A phenylalanine on a loop, beside a stretch of β-strands with both hydrophobic and polar side chains, marks this site on a DUF4251 domain-containing protein from Flavobacteriales.

Target sequence: MKKSKMLILFLLCFTVSIGFSQEKTRRQIKAEQKIQKQKEVEKLIDSREFQFVARNSNSQSFRMIDLTLNPNFVKFKPDFIKSDMPFFGRGYSGLGYTSDTGLKFEGKPEKYNTKLSNKEYQIKVSVKGQNDFFDLTLLVSFDGSGILTINSNNRAPITYFGEIMPIKEDKKE

The starting design, a 70-residue minibinder: EYYHRYREFKFNKGGIKFQVLIFYDDDDDDDDVRLVVNYFRDGKLDNYSVTIPKEEVEEAIEERIKKILQ

Computed backbone of the complex, before any changes:
């Protein structure tokens, strides 16, 4: 074989090894990235300082609404929880609309409980608003994706799909 | 990511309204999907979610619905 054919065979063996190694390395990198992401999510949850931002809402009638162009948040801090979420659903008899278009409330967290079960973080907390009482259940997967359900006495329950992330730092409102 | 494309199934079983959502990521060749089972029972909305391989989805749905109906 000429010298170039020997070099080509060596390069082919090298490229096959790289390709095979690359496939296994991708699985290892993905596994490491999942573990690292889980650690980041756990730190956020343990800090009790994070925000939830929804991409979709889901009404009691299971009607999905895209929120990509609708700024929204629920901010969780040890001293208070603040919500500015769009609401889609029925207000119940006797509800004076204290918020004209959404679930806008702020208050001290009560009965804040976090538990890890079945590879999912569950956060339950209650917040007293002006004329209502809100029970929040937030389910957070290891990748930071979240499902937030808000139950209250004065509105149909609603679910939001989104993710948790650090609160954007600012210099006090 | 997972929330821009999904399949949805809605049905009633055992007096409970169910919504099953399967979220996909179009830009990822990963076989994992996020399965969400929403159900409305006794005036309350409740949820189950898991991230699993695509091939496990049907069994996971059946198992979870069975547990909810128990």
């Amino acid at each position: 074989m000429k010298k170039s054919k020997m070099l080509i065979l060596f390069l082919l063996c090298f490229t096959v090894s790289i390709g095979f190694s690359q496939e296994k390395t991708r699985r290892q990198i993905k596994a490491e990235q999942k573990i690292q992401k889980q650690k980041e999510v756990e730190k956020l949850i343990d800090s009790r300082e994070f925000q939830f931002v929804a991409r979709n809402s889901n009404s009691q009638s299971f009607r999905m609404i895209d929120l990509t162009l609708n700024p929204n948040f629920v901010k969780f801090k040890p001293d208070f929880i603040k919500s500015d979420m769009p609401f889609f659903g029925r207000g119940y008899s006797g509800l004076g609309y204290t918020s004209d278009t959404g679930l806008k409330f702020e208050g001290k967290p009560e009965k804040y409980n976090t538990k890890l079960s079945n590879k999912e973080y569950q956060i339950k907390v209650s917040v007293k608003g002006q004329n209502d009482f809100f029970d929040l259940t937030l389910l957070v997967s290891f990748d930071g994706s979240g499902i937030l359900t808000i139950n209250s006495n004065n509105r149909a329950p609603i679910t939001y799909f989104g993710e948790i992330m650090p609160i954007k730092e600012d210099k006090k409102e | 990511e997972y929330y821009h494309r999904y399949r949805e199934f809605k049905f009633n079983k055992g007096g409970i309204k169910f919504q099953v959502l399967i979220f996909y990521d179009d830009d990822d060749d990963d076989d994992d999907v996020r399965l969400v089972v929403n159900y409305f029972r006794d005036g309350k909305l409740d949820n189950y979610s898991v991230t699993i391989p695509k091939e496990e989805v049907e069994e996971a749905i059946e198992e979870r619905i069975k547990k909810i109906l128990q």

Every structure and binding effect described here is computed, and none is measured.

The binder meets the target mainly through its strands. Binder K17, Q19, N38 and L45 gather around the loop phenylalanine, target F62, while binder L21, F23 and V36 rest against target F161. Each design is made from the parent, meaning the best design so far.

Put simply, R34S is predicted to make this binder stick far less tightly. In the parent, this strand 3 arginine hydrogen-bonds to target S141 and the backbone of S145, and lies against S145 and I147. With serine, the binder has no reliable placement. A side chain so short probably cannot replace either the reach or the packing surface of arginine.

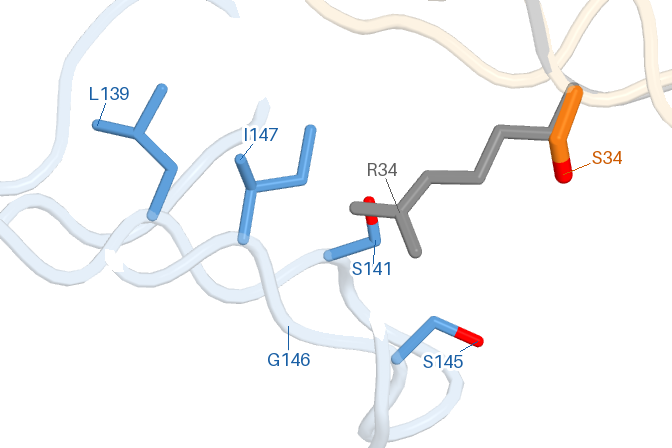
R34S laid onto the parent's pose near target S141, S145 and I147, with the old side chain gray, the new one orange and target residues blue. Each close-up shows one of several predicted models, with close polar atoms joined by dashes; only those that persist from model to model count as bonds in the text.

Where E8A/L45P is made, predicted affinity slips. Binder E8 only grazes target F62 and M64, but L45, on strand 4, nestles among target F62, T149, P157 and I158. The variant's pose is uncertain. Proline removes both the leucine's branched side chain and a backbone NH, which makes it the likelier cause, though this design does not separate the substitutions.

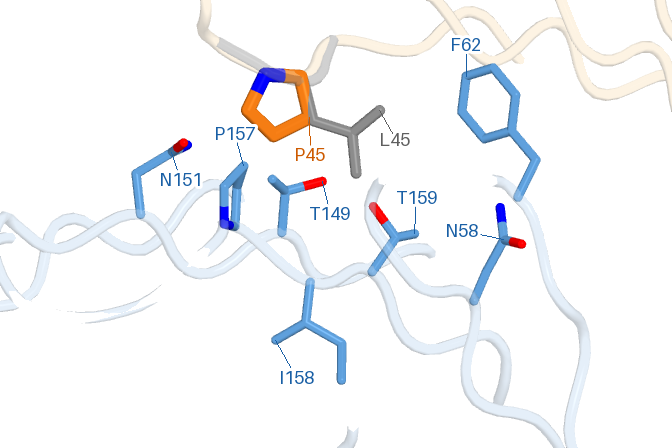
L45P laid onto the parent's pose, with target F62, T149, P157 and I158.

For the E8S variant, we'd expect binding on par with the parent's. Serine gives up the glutamate's marginal contact with target F62 and M64, and elsewhere binder Y2 settles against target R55. This strand 1 glutamate appears to contribute little. The substitution is not kept.

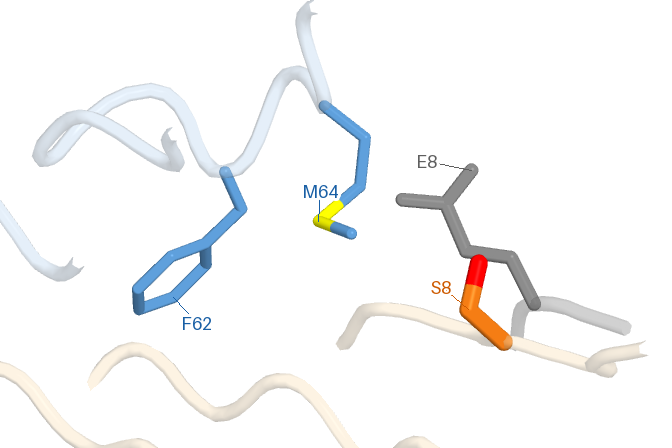
E8S beside target F62 and M64.

The R34N/G43Y variant is predicted to associate less readily than the parent. Asparagine only brushes target E120, S141 and I147, and the arginine's hydrogen bonds are gone. In the binder loop, tyrosine makes no more of target P157 than glycine does. Binder S49 gains contact with target L139, but that apparently cannot make up for the shorter reach at position 34.

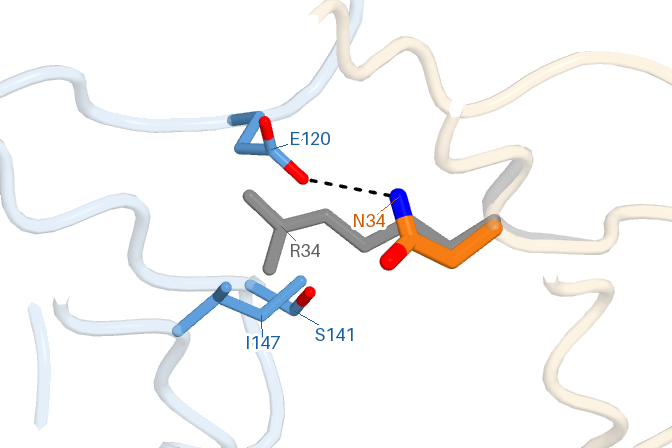
R34N with the parent laid onto the new pose, near target E120, S141 and I147.

R34T/L45M makes the modelled binder hold the target far less tightly. No dependable pose emerges, so the new side chains cannot be assigned contacts. Threonine is probably too short to bridge target S141 and S145 as arginine does, and methionine may fit differently between target F62 and P157. Given R34S, losing the arginine could be explanation enough.

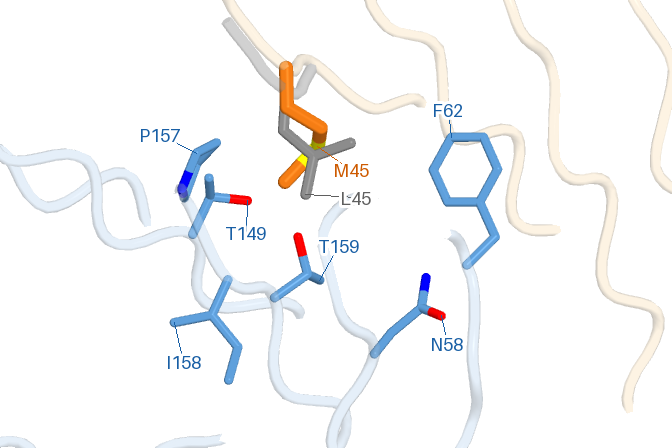
L45M laid onto the parent's pose, among target F62, T149, P157 and I158.

With R34P/V36A, computed affinity falls steeply, and the complex is again poorly defined. In the parent, both strand 3 residues cover target I147, and the valine also meets target F161. The pair removes much of that covering surface, and proline may also distort the strand, but their shares of the loss are unknown.

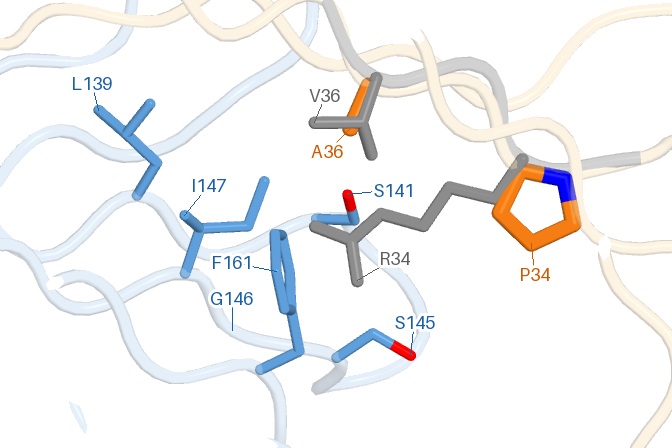
R34P/V36A laid onto the parent's pose, with target S141, S145, I147 and F161.

We'd expect F23I to bind about as well as the parent. The strand 2 phenylalanine leans on target F161, whereas isoleucine finds no lasting partner. Elsewhere, binder R34, N47 and V50 gain packing against target S141, L139 and N118, respectively. The aromatic pairing seems dispensable, or is offset by these gains. The starting design remains the parent.

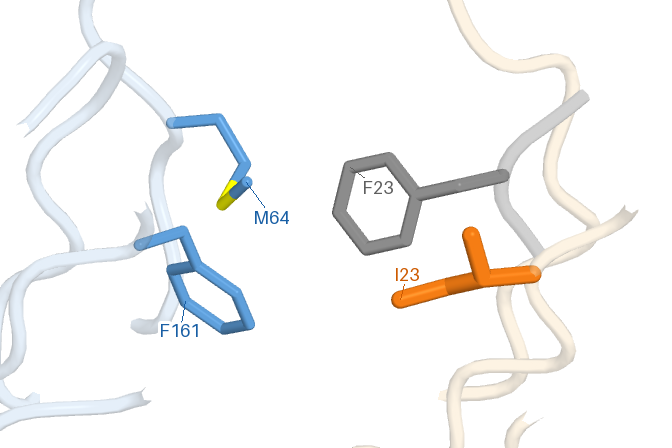
F23I near target M64 and F161.

F18L/Q19Y is modelled as associating less readily than the parent. On strand 2, binder F18 hardly reaches target F62, but Q19 lies against it and hydrogen-bonds to its backbone and to target N58. The variant cannot be placed with confidence. A bulky tyrosine may suit this polar niche poorly, although the leucine could contribute too.

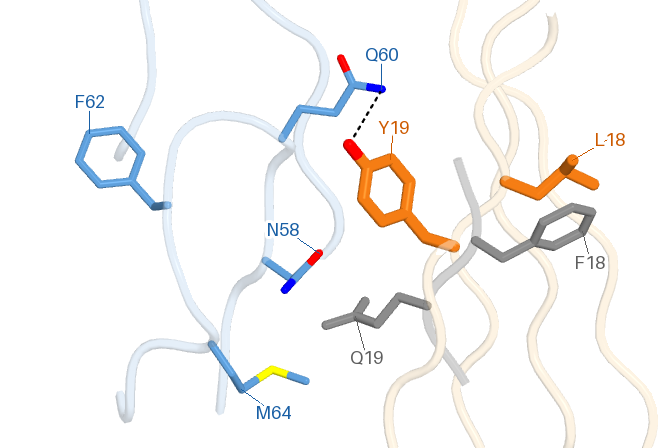
F18L/Q19Y with target N58, Q60, F62 and M64.

F18K/N47D is predicted to loosen the binder's grip greatly. In the parent, N47 on strand 4 hydrogen-bonds to target T149, while F18 is peripheral, and the variant has no trustworthy pose. Both substitutions introduce charge. Aspartate may be costly to bury near target L139 and I147, or lysine may unsettle the binder's own packing.

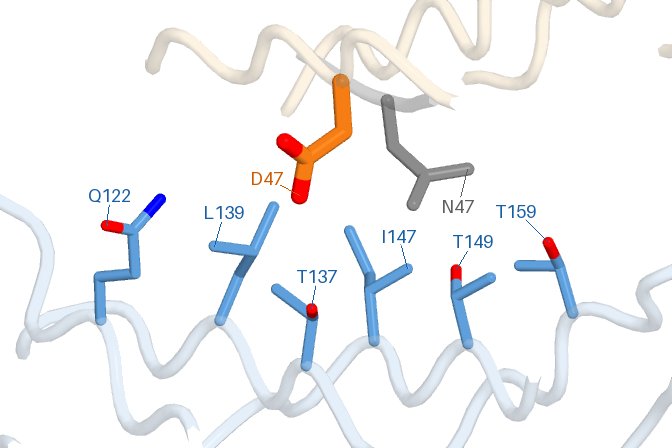
N47D near target T137, L139, I147 and T149.

Where K10Q/K44R is made, predicted affinity climbs. The two lysines only skim target F62 and N151, respectively. Now binder Q10, on strand 1, hydrogen-bonds to the backbone of target F62, and binder R44, on strand 4, forms a salt bridge with target D135 while resting on N151. Binder N47 also gains contact with target L139. Turning loose contacts into defined polar ones plausibly explains the gain, though neither substitution is tested alone. Both are carried forward.

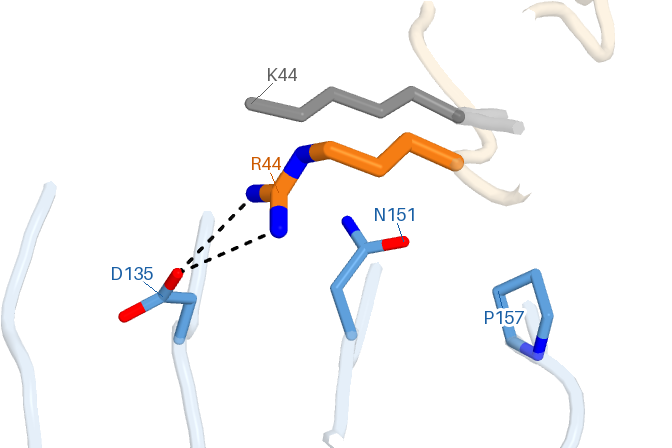
K44R with target D135, N151 and P157.

For D32Q/L45F, we'd expect weaker binding than the new parent's. On strand 3, glutamine loses the aspartate's faint contact with target K119. Phenylalanine keeps the leucine's target partners F62, P157 and I158 and adds S59, Q60 and T159, but the backbone hydrogen bond to target N151 disappears. The larger ring may push strand 4 out of position, and removing a negative charge near a lysine may also cost something.

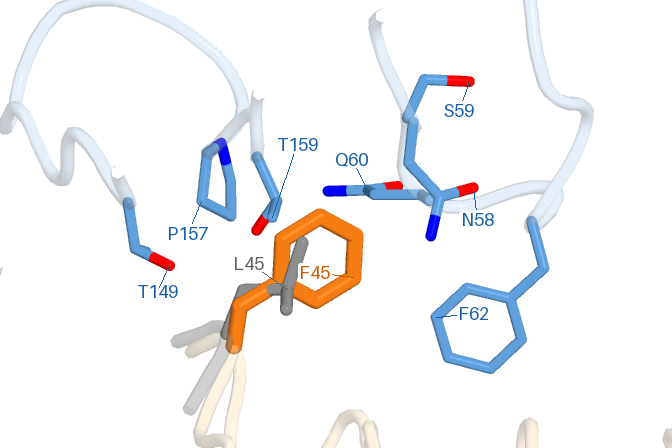
L45F among target S59, Q60, F62, P157 and T159.

The S49A variant is predicted to associate more readily than the parent. The strand 4 serine hydrogen-bonds to target E120 and sits against E120 and L139. Alanine keeps the packing without the bond, and binder L45 gains contact with target Q60. A methyl group probably suits the neighbouring target leucine better than a hydroxyl that must shed water to bind. S49A joins the parent.

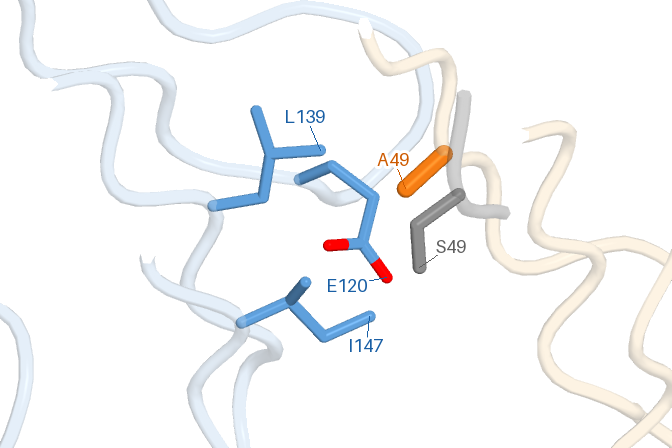
S49A beside target E120, L139 and I147.

E1S/Y2H is expected to make the binder stick less tightly. At the binder's N-terminus, the backbone hydrogen bond from E1 to target S145 gives way to a glancing contact between serine and target E163. Neither tyrosine nor histidine at position 2 holds a steady contact in this comparison. Binder T51 also loses its hydrogen bond to target E120, so the effect may extend beyond the terminus. The pair is dropped.

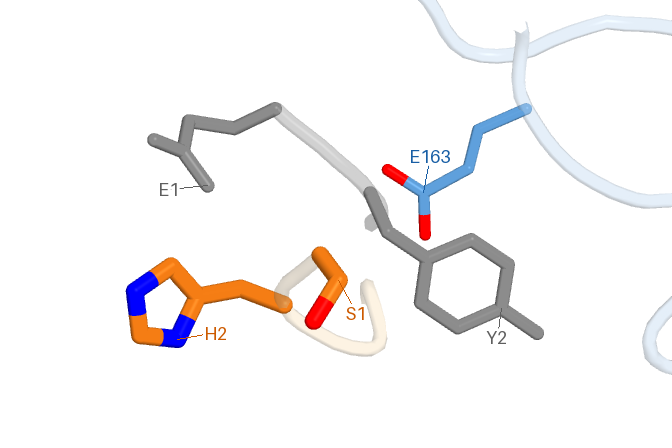
E1S/Y2H with the parent laid onto the new pose, near target E163.

With N38Q, computed affinity rises. This strand 3 residue stays against target F62, and the extra methylene apparently brings its amide within hydrogen-bonding range of target N58. The surroundings adjust: binder N47 gains packing with target I147 and a hydrogen bond to T159, and binder L45 trades target Q60 for S59. Binder Q10 and Q19 lose their bonds to target F62 and N58, respectively, yet the balance is favorable and N38Q is kept.

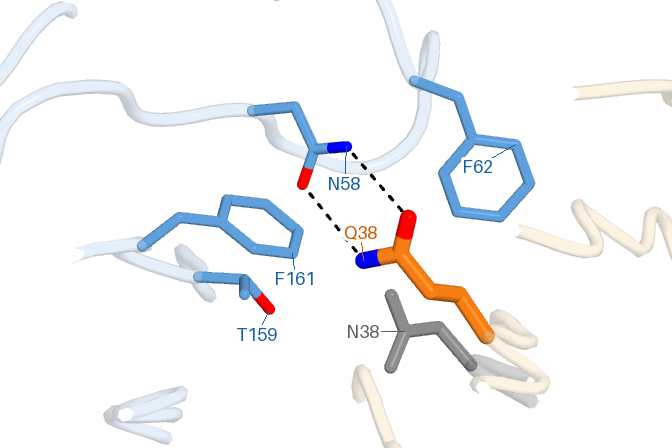
N38Q with target N58, F62, T159 and F161.

For N47P/Y48I, we'd expect stronger binding than the parent's. Asparagine touches target I147 and hydrogen-bonds to T149 and T159, whereas proline lies against target T137, L139 and T149. Binder position 48 stays marginal. Elsewhere, binder Q10 and Q19 recover their hydrogen bonds, and binder K17 leaves target F62 to bond with the backbone of Q60. Proline often disrupts strands, but here its compact nonpolar ring may suit the leucine and threonines opposite. Isoleucine may share the credit, and both enter the parent.

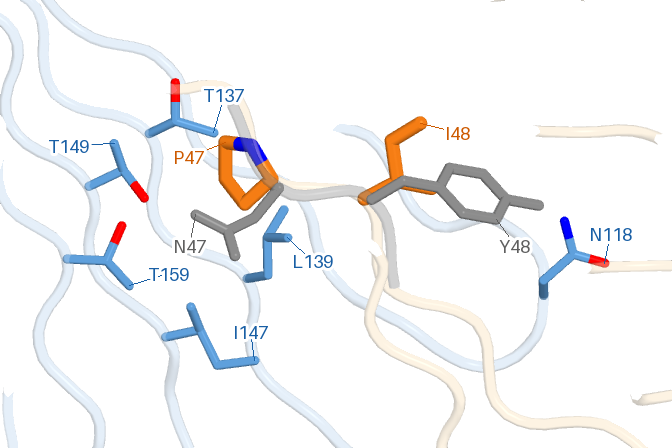
N47P/Y48I near target T137, L139, I147 and T149.

Q19N is modelled as associating about as readily as the parent. The shorter amide still rests on target F62 but no longer bonds to N58. Binder K17 regains contact with target F62, while binder Q38 loses its packing with target T159. The hydrogen bond from position 19 thus seems optional in this background. The parent stays as it is.

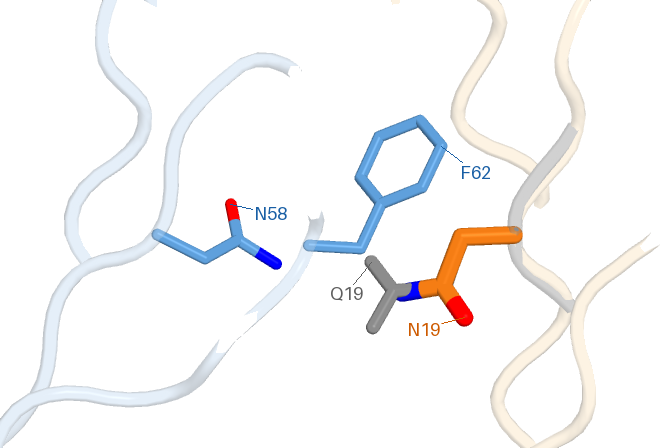
Q19N beside target N58 and F62.

Put simply, K17Q/F40M is predicted to weaken the binder's hold. Glutamine loses the lysine's hydrogen bond to the backbone of target Q60, while methionine, on strand 3, touches target Q60 and P157 as phenylalanine does. Binder F23 gains contact with target F161, but binder Q38 loses its bond to target N58, and binder L45 parts from target S59 and I158. Either substitution could be loosening the fit around the target loop, and neither is kept.

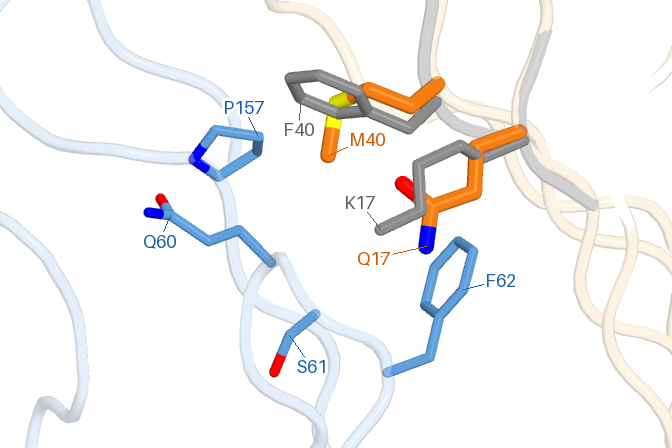
K17Q/F40M with target Q60, S61, F62 and P157.

The best design overall carries K10Q/N38Q/K44R/N47P/Y48I/S49A. It is predicted to bind far better than the starting design, with a confidently modelled interface.

Its sequence: EYYHRYREFQFNKGGIKFQVLIFYDDDDDDDDVRLVVQYFRDGRLDPIAVTIPKEEVEEAIEERIKKILQ

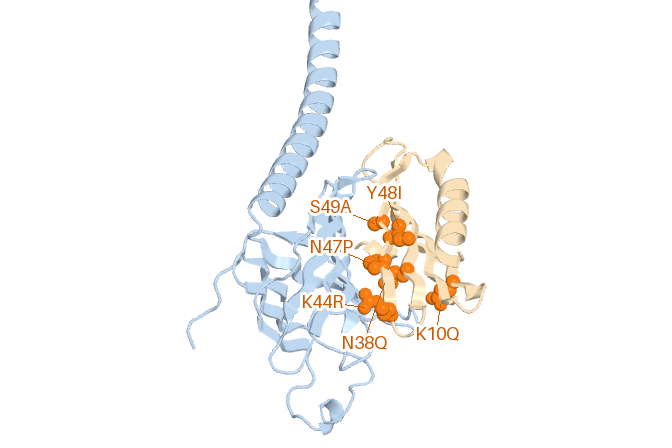
The whole final complex, with the target pale blue, the binder pale orange and the side chains that differ from the start as orange spheres.

Against this target, the predictions favor an interface carried largely by binder strands 3 and 4, with arginine at positions 34 and 44. In the final model, binder R34 forms a salt bridge with target E120, bonds to the backbones of L139 and S145, and covers I147. Every design that replaces it fares worse. Binder R44 pairs with target D135. Opposite target L139, small nonpolar side chains are preferred even at the price of hydrogen bonds: alanine at binder position 49 and, tested together with I48, proline at 47.

Around the target loop bearing F62, the predictions favor leucine at binder position 45 and polar side chains long enough to reach their partners. Binder Q38 bonds to target N58, and binder Q10 and K17 to the loop's backbone, with binder F40 against target Q60 and P157. Of these, only Q38 is supported by a single substitution. Binder positions 8, 19 and 23 tolerate serine, asparagine and isoleucine, respectively.

The clearest thing to avoid is shortening binder R34. Paired substitutions also counsel, less firmly, against replacing binder L45, altering the first two residues, putting a bulky ring at position 19, or introducing charge at positions 18 and 47.